The site considered here, on a cytoplasmic protein from Taylorella, posed a problem of mixed chemistry. Much of it lay in loops, where glycines left backbone accessible, and its nonpolar side chains were interspersed with charged ones. A binder had to cover the nonpolar surface without depriving nearby polar groups of partners. The starting design was a largely helical minibinder of 89 residues.

Target sequence: MVIKKSTPLRNIKVGDIICYELDSEGSKYSYGQLIAKTGAGFVFRPFNIIHTEPNDLTVDEILNSSIAGRHFILDVYTALDKKKFHDDGEWRIIGHESDFKLSEQESNLFLFSRKIGNRAEKINILGHSEQCSLEEADNLVAYGPYLGDQAKIWFIDLNQ

Starting binder sequence: MLRELTRIHFELQGYEDEDIQVIIEAAEEVKKKEGDVSSPKARKALYEYLKSKDFAISFPVVNSFGEKLKENPGKTPEEYKEIMKRILQ

Modelled complex:
């Protein structure tokens, strides 16, 4: 599997497998999968892989890896943009899982929260929401897109 | 111009008018004090300003807003709306 340095934007879809640089020097890489589309963007499921040679792994090897940390919503269009001034390194679509299906159990979990003023709601992958306390919301992943640099920092912290 | 861009950004993501108005006023105060709303420093200032007003919002949301403004200088509200619609598809 070949990682392209400047992948053109294309139809981004559920099931896509993404490789990304964890550092600006290109010495560490990780992977994840787009598993759902929400009103705030694509849900990214990170794999528990840190690898120095991104082209050494096949899609099947990546998909067989354990899940790292928690799912989060990634601003994929910003992350995949080829602009040279993008500070967080490069993100690339490198493959796709044919016939990807999100489990009913996973889709119904309230993984996300949105805090707005003095109230909060918890939100599942399907976009269904319920009110929750601000304290419960603080224990959930923010419902909103993470930028690549922010996602890398948060992802690394969750895997220590 | 900042008011319109802020409204578009948050309205497309399902925020209600009352909450958007608070965010708009916060963004204008940050621009007044920091000179912009898009730099990393200004994004942190916006987050802290909203927190100081007991308006709960997650930093990733504020950070993404600042980045979208940084990436799209000089866009009209109509252009920004189309960009955001494409991103949120």
């Amino acid at each position: 599997m070949v990682i392209k340095k400047s992948t053109p934007l294309r139809n981004i879809k559920v099931g896509d497998i993404i490789c990304y640089e964890l550092d600006s020097e290109g010495s560490k890489y990780s992977y994840g999968q787009l598993i759902a589309k929400t009103g705030a963007g694509f849900v990214f499921r990170p794999f528990n892989i840190i690898h120095t040679e991104p082209n050494d792994l096949t899609v099947d090897e990546i998909l067989n890896s354990s899940i790292a940390g928690r799912h989060f919503i990634l601003d994929v269009y910003t992350a995949l943009d080829k602009k040279k001034f993008h500070d967080d390194g490069e993100w690339r679509i490198i493959g796709h899982e044919s016939d990807f299906k999100l489990s009913e159990q996973e889709s119904n979990l309230f993984l996300f929260s949105r805090k707005i003023g003095n109230r909060a709601e918890k939100i599942n992958i399907l976009g269904h929401s319920e009110q929750c306390s601000l304290e419960e919301a603080d224990n959930l992943v923010a419902y909103g897109p993470y930028l690549g640099d922010q996602a890398k920092i948060w992802f690394i912290d969750l895997n220590q | 111009m900042l008011r319109e861009l802020t409204r578009i950004h948050f309205e497309l993501q399902g925020y209600e008018d009352e909450d958007i108005q608070v965010i708009i006023e916060a963004a204008e105060e940050v621009k007044k004090k920091e000179g912009d709303v898009s730099s990393p420093k200004a994004r942190k200032a916006l987050y802290e300003y909203l927190k100081s007003k007991d308006f709960a919002i997650s930093f990733p949301v504020v950070n993404s807003f600042g980045e979208k403004l940084k990436e799209n200088p000089g866009k009209t509200p109509e252009e920004y709306k189309e960009i955001m619609k494409r991103i949120l598809q």

All structures and binding effects described here were computed, and none should be taken as an experimental observation. Each trial was built on and compared with the baseline, the best design up to that point.

## Trial 1: K68V

On the starting binder, K68V was predicted to loosen binding. The lysine, in the binder's fourth helix, had formed a salt bridge with target D75 and a hydrogen bond with target T78. Valine is short, uncharged and unable to donate a side-chain hydrogen bond, so the loss of these polar partnerships was the likely cause. The variant could not be placed reliably on the target, and the baseline was kept.

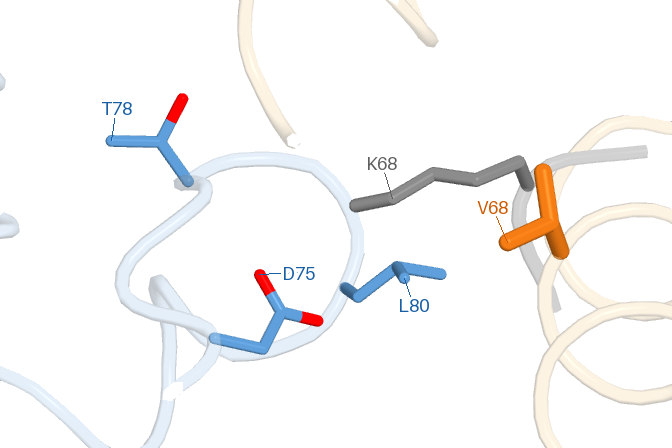
K68V is shown with target D75, T78 and L80, with the old side chain in gray, the new one in orange and target residues in blue. Only one of the repeated predictions is pictured each time, with dashes for its possible hydrogen bonds; the discussion ignores those that don't recur across predictions.

## Trial 2: S64T, K68S and L88G

The substitutions modeled next were S64T, K68S and L88G, and together they appeared to impair binding. In the fourth helix, binder S64 had only grazed target D75, P145 and L147, while K68 had made the polar contacts just described. Binder L88, in the fifth helix, had rested against target A40. Serine probably lacked the reach of lysine, and glycine left no side chain for packing, but no dependable complex emerged and the effects could not be separated. The substitutions were discarded.

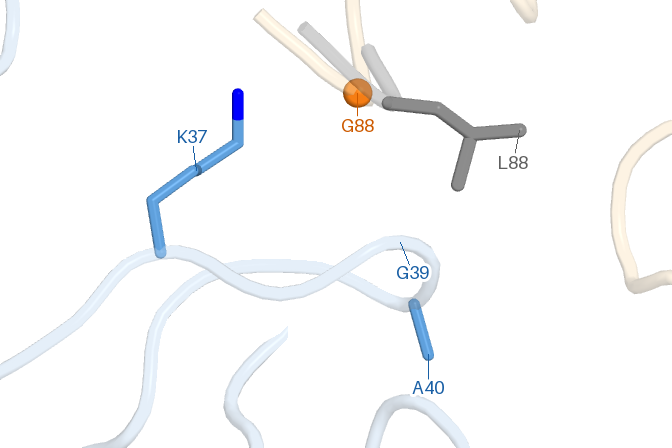
L88G is shown near target K37, G39 and A40, with the variant superimposed on the earlier design's pose.

## Trial 3: N63K

The predicted effect of N63K was to weaken binding. The asparagine, also in the binder's fourth helix, had made only marginal contact with target L147 and Q150. Lysine added length and a positive charge, and left the binding mode uncertain. The old contacts were too slight to explain the result, and the baseline did not change.

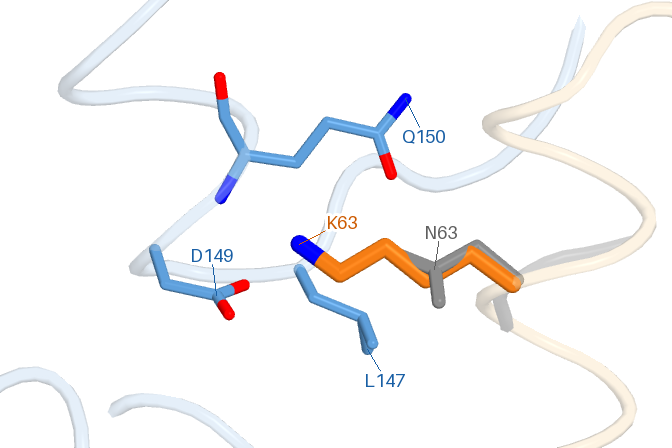
N63K is shown near target L147, D149 and Q150, with the variant superimposed on the earlier design's pose.

## Trial 4: K68R

With K68R, the binder was predicted to hold the target more tightly. Arginine preserved the salt bridge with target D75 and the hydrogen bond with target T78. Since the partners were unchanged, any advantage may have come from the guanidinium group, which reaches farther than the lysine amine and donates hydrogen bonds in more directions. Set beside the valine result, this suggested a preference for a long, positively charged donor. K68R entered the baseline.

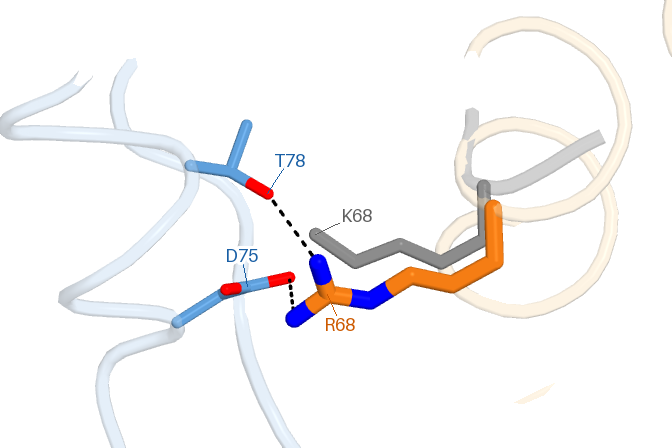
K68R is shown with target D75 and T78.

## Trial 5: Q21E, S64Y and R86K

When Q21E, S64Y and R86K were modeled together, they appeared to enhance binding. At binder position 64, serine had scarcely reached target D75 and P145, whereas tyrosine packed against both. Binder P60 also gained contact with target A142. Position 21, in the second helix, had no persistent target contact before or after, and R86K, in the fifth, gave up a faint contact with target Y77.

Tyrosine offered the most plausible explanation, since an aromatic ring can fill space that serine leaves open and pairs well with a proline ring. Its contribution was not isolated, however. All three substitutions were carried forward.

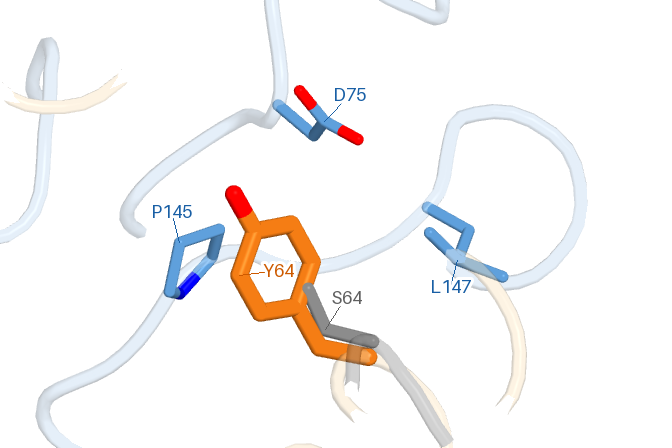
S64Y is shown with target D75, P145 and L147.

## Trial 6: I57Y, N63M and I87W

What I57Y, N63M and I87W did in combination was to weaken predicted binding severely. Binder I57, in a loop, had brushed target K115, and N63 had lain at the edge of target L147 and Q150. Binder I87, in the fifth helix, had packed against target Y77. Each replacement was larger than the original, so crowding was possible, but without a credible bound structure no single position could be blamed. The baseline was retained.

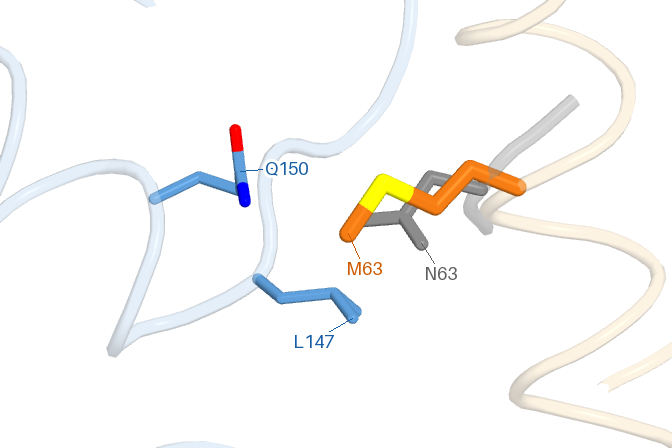
N63M is shown near target L147 and Q150, with the variant superimposed on the earlier design's pose.

## Trial 7: Y15D

The binder carrying Y15D was predicted to bind far more loosely. Y15, in the loop after the first helix, had packed against R114 and I116 on a target strand. Although aspartate might seem a natural partner for arginine, it could not reproduce the broad surface that the ring had presented to both residues. That loss probably outweighed any electrostatic attraction. No reliable pose was found, and the substitution was rejected.

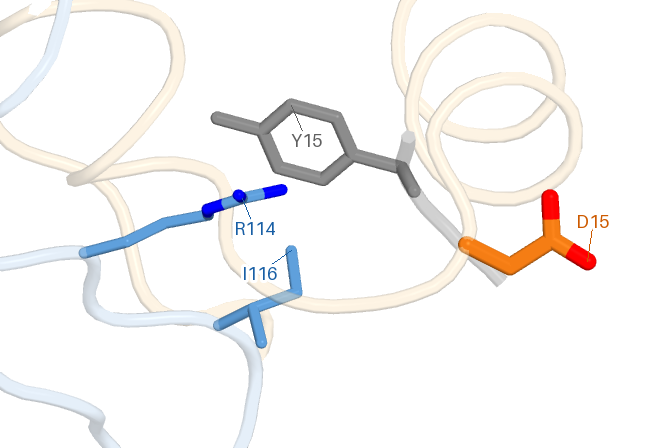
Y15D is shown near target R114 and I116, with the variant superimposed on the earlier design's pose.

## Trial 8: T6I

Modeling of T6I indicated that binding was essentially unaffected. Neither threonine nor isoleucine at this position in the binder's first helix made lasting contact with the target, consistent with the neutral result. Elsewhere, binder F59 came to pack against target Q150, without evident benefit. The baseline kept its threonine.

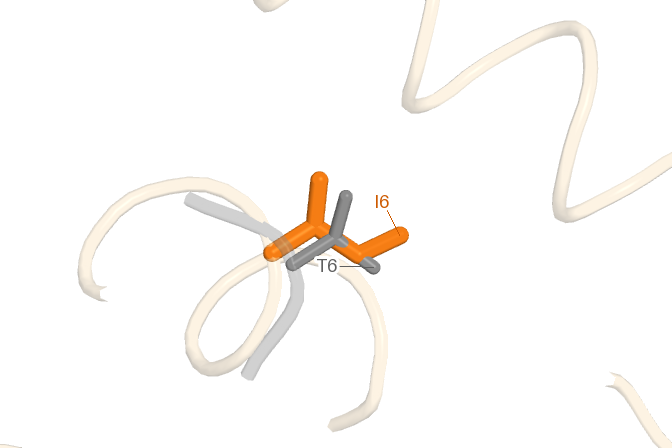
T6I is shown alone, as no target residue was close enough to be drawn.

## Trial 9: I57V

What I57V did to predicted binding was to leave it much as it was. Valine, like isoleucine, made only glancing contact with target K115. Both side chains are nonpolar and β-branched, and the extra carbon of isoleucine apparently contributed little at the interface. The substitution was not adopted.

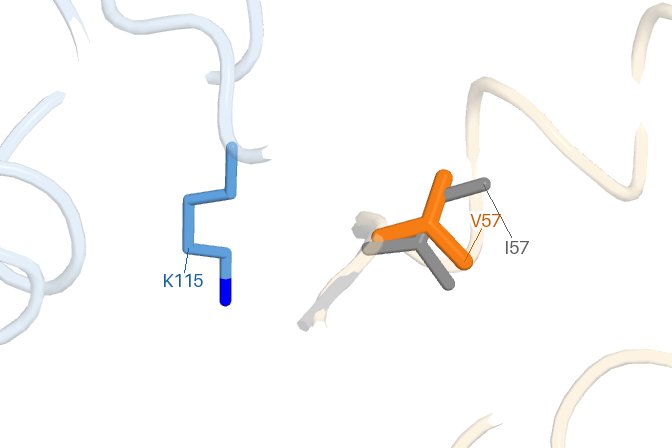
I57V is shown with target K115.

## Trial 10: Y15W

For Y15W, the prediction was much looser binding. Tryptophan still packed against target I116 but no longer against target R114, and a salt bridge between binder E71 and target K84 disappeared elsewhere. Aromatic character alone was therefore insufficient. The larger, differently shaped indole seemed unable to lie against both strand residues as tyrosine had done. Y15 remained in the baseline.

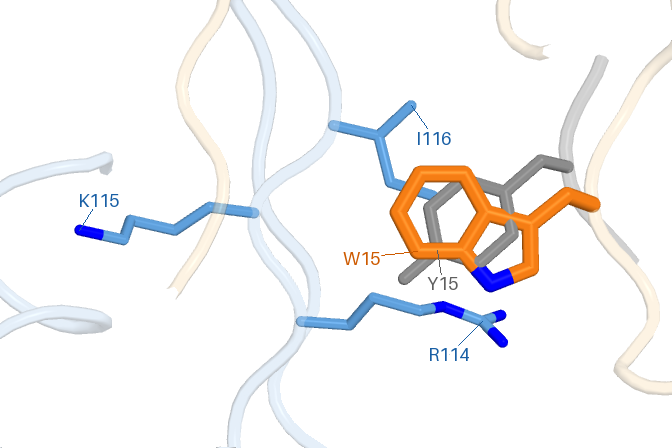
Y15W is shown with target R114, K115 and I116.

## Trial 11: Y15E

The substitution modeled in this trial was Y15E, and it appeared to impair binding greatly. The tyrosine's packing on target R114 and I116 was replaced by no arrangement that could be trusted. Glutamate has more reach than aspartate, but this did not rescue an acidic group here. The three replacements at position 15 together suggested that the fit of the tyrosine ring mattered more than complementary charge or sheer size. The baseline stood.

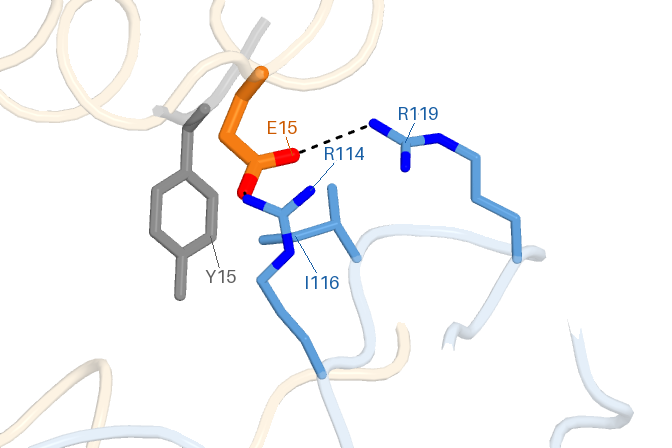
Y15E is shown with target R114, I116 and R119.

## Trial 12: T6I, R43L and A56F

The joint effect of T6I, R43L and A56F was to strengthen predicted binding. In the binder loop preceding the fourth helix, A56 had packed against target K115 and formed a backbone-to-backbone hydrogen bond with target G117. Phenylalanine lost the K115 contact but extended the backbone bonding to target I116 and packed against target G117 and L134. Position 6 remained out of contact, and R43L, in the third helix, removed a slight contact with target L147.

Elsewhere, binder Y64 gained a hydrogen bond to target D75 and packing on target L147, and binder K86 settled against target Y77, while the salt bridge from binder E71 to target K84 was lost. Because T6I alone had been neutral, A56F seemed the likeliest contributor, its ring covering nonpolar surface beyond the reach of alanine. A role for R43L could not be excluded. All three entered the baseline.

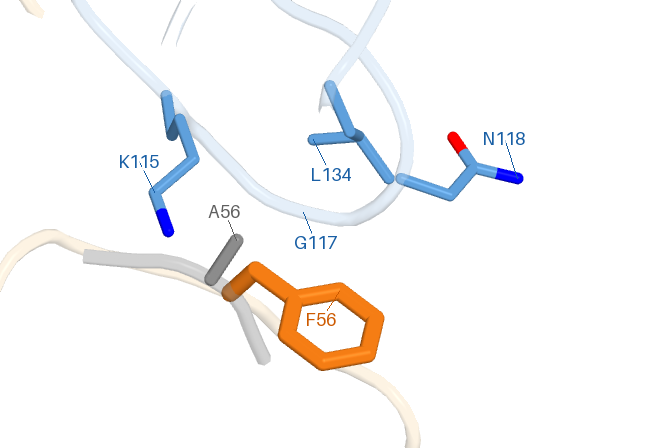
A56F is shown with target K115, G117, N118 and L134.

## Trial 13: F55H, Y64W and R68N

Bearing F55H, Y64W and R68N, the binder was expected to bind far less tightly. Binder F55 had packed on target I116 and G117. Binder Y64 had hydrogen-bonded to target D75 and packed against it, P145 and L147, while binder R68 by then retained only its hydrogen bond to target T78. Histidine made the first position more polar, tryptophan removed the hydroxyl from the second, and asparagine shortened the third. Any of these could have mattered, and the variant gave no convincing complex to distinguish them. None was kept.

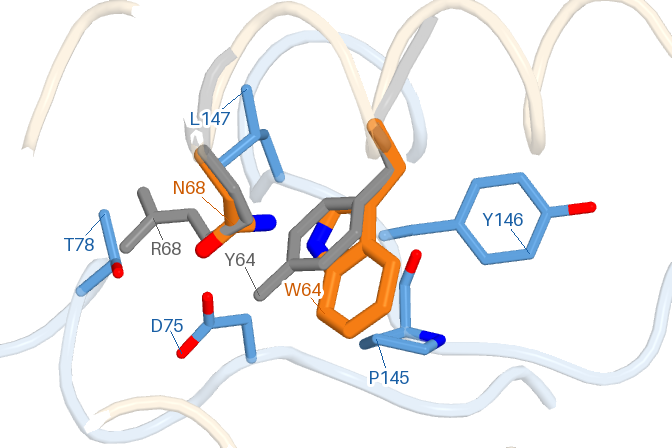
Y64W and R68N are shown near target D75, T78, P145, Y146 and L147, with the variant superimposed on the earlier design's pose.

## Trial 14: F55R

When F55R was modeled, it appeared to impair binding severely. Whereas phenylalanine had lain against target I116 and G117, arginine found no stable partner. The neighboring binder residue, F56, also lost its backbone hydrogen bonds to I116 and G117 and its packing on G117. This suggested that the F55 ring helped hold the whole loop against the target, a role for which a flexible, charged side chain was poorly suited. The baseline was unchanged.

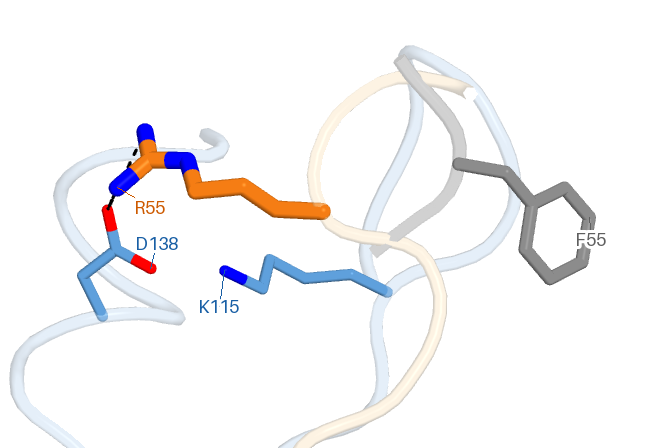
F55R is shown with target K115 and D138, with the old binder superimposed on the new pose.

## Trial 15: D54N

What D54N did, according to the prediction, was to strengthen binding. In the same binder loop, both aspartate and asparagine made only slight contact with target G117 and N118, so the contacts did not account for the gain. Removing a negative charge while preserving size may have eased the loop's approach to the target, although this remained conjecture. D54N was accepted.

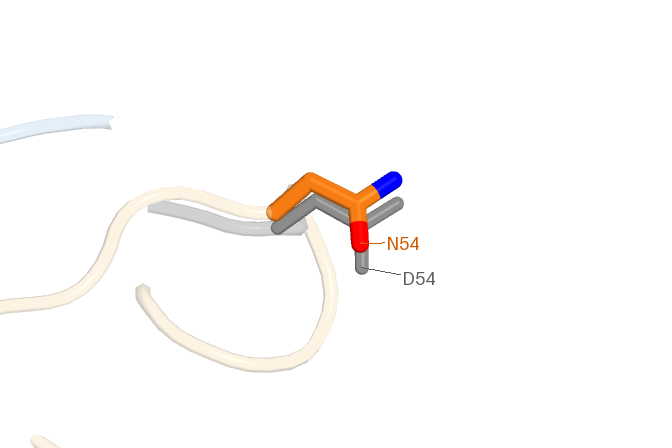
D54N is shown alone, as no target residue was close enough to be drawn.

## Requirements of the site

The best design overall carried T6I, Q21E, R43L, D54N, A56F, S64Y, K68R and R86K. It was predicted to bind far better than the starting design, and its interface was modeled with confidence.

Final binder sequence: MLRELIRIHFELQGYEDEDIEVIIEAAEEVKKKEGDVSSPKALKALYEYLKSKNFFISFPVVNYFGERLKENPGKTPEEYKEIMKKILQ

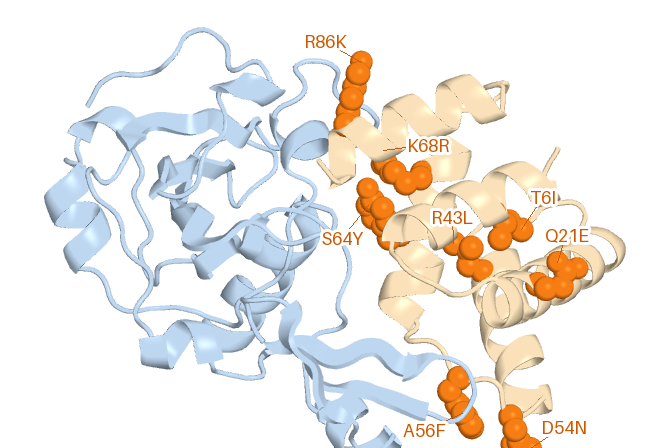
The final complex is shown with the target in pale blue, the binder in pale orange and the side chains that differ from the start as orange spheres.

Around target residues 114 to 119, the predictions favored well-fitted aromatic rings supported by backbone hydrogen bonds. Binder Y15 covered target R114 and I116, F55 lay on I116 and G117, and F56 bonded to their backbone while reaching L134. Binder Q13 hydrogen-bonded through backbone to target R114, and binder D19 paired with target R119, although neither was varied. Asparagine was preferred to aspartate at binder position 54.

Along the binder's fourth helix, the predictions favored a long, basic donor at position 68, facing target D75 and T78. The better designs also had tyrosine at 64, bridging target D75 and the loop from P145 to L147, with binder P60 and E67 packing on the same stretch of the target. At the binder's C-terminus, K86 and I87 met target Y77, L88 met target A40 and P145, and Q89 met target K37. Like Y64 and F56, these residues were never tested individually.

The predictions argued most strongly against acidic residues or tryptophan at binder position 15 and arginine at 55, and also against valine at 68 and lysine at 63. On the whole, they favored keeping closely fitted rings on the target's nonpolar surface, even where a nearby charge seemed to invite a salt bridge.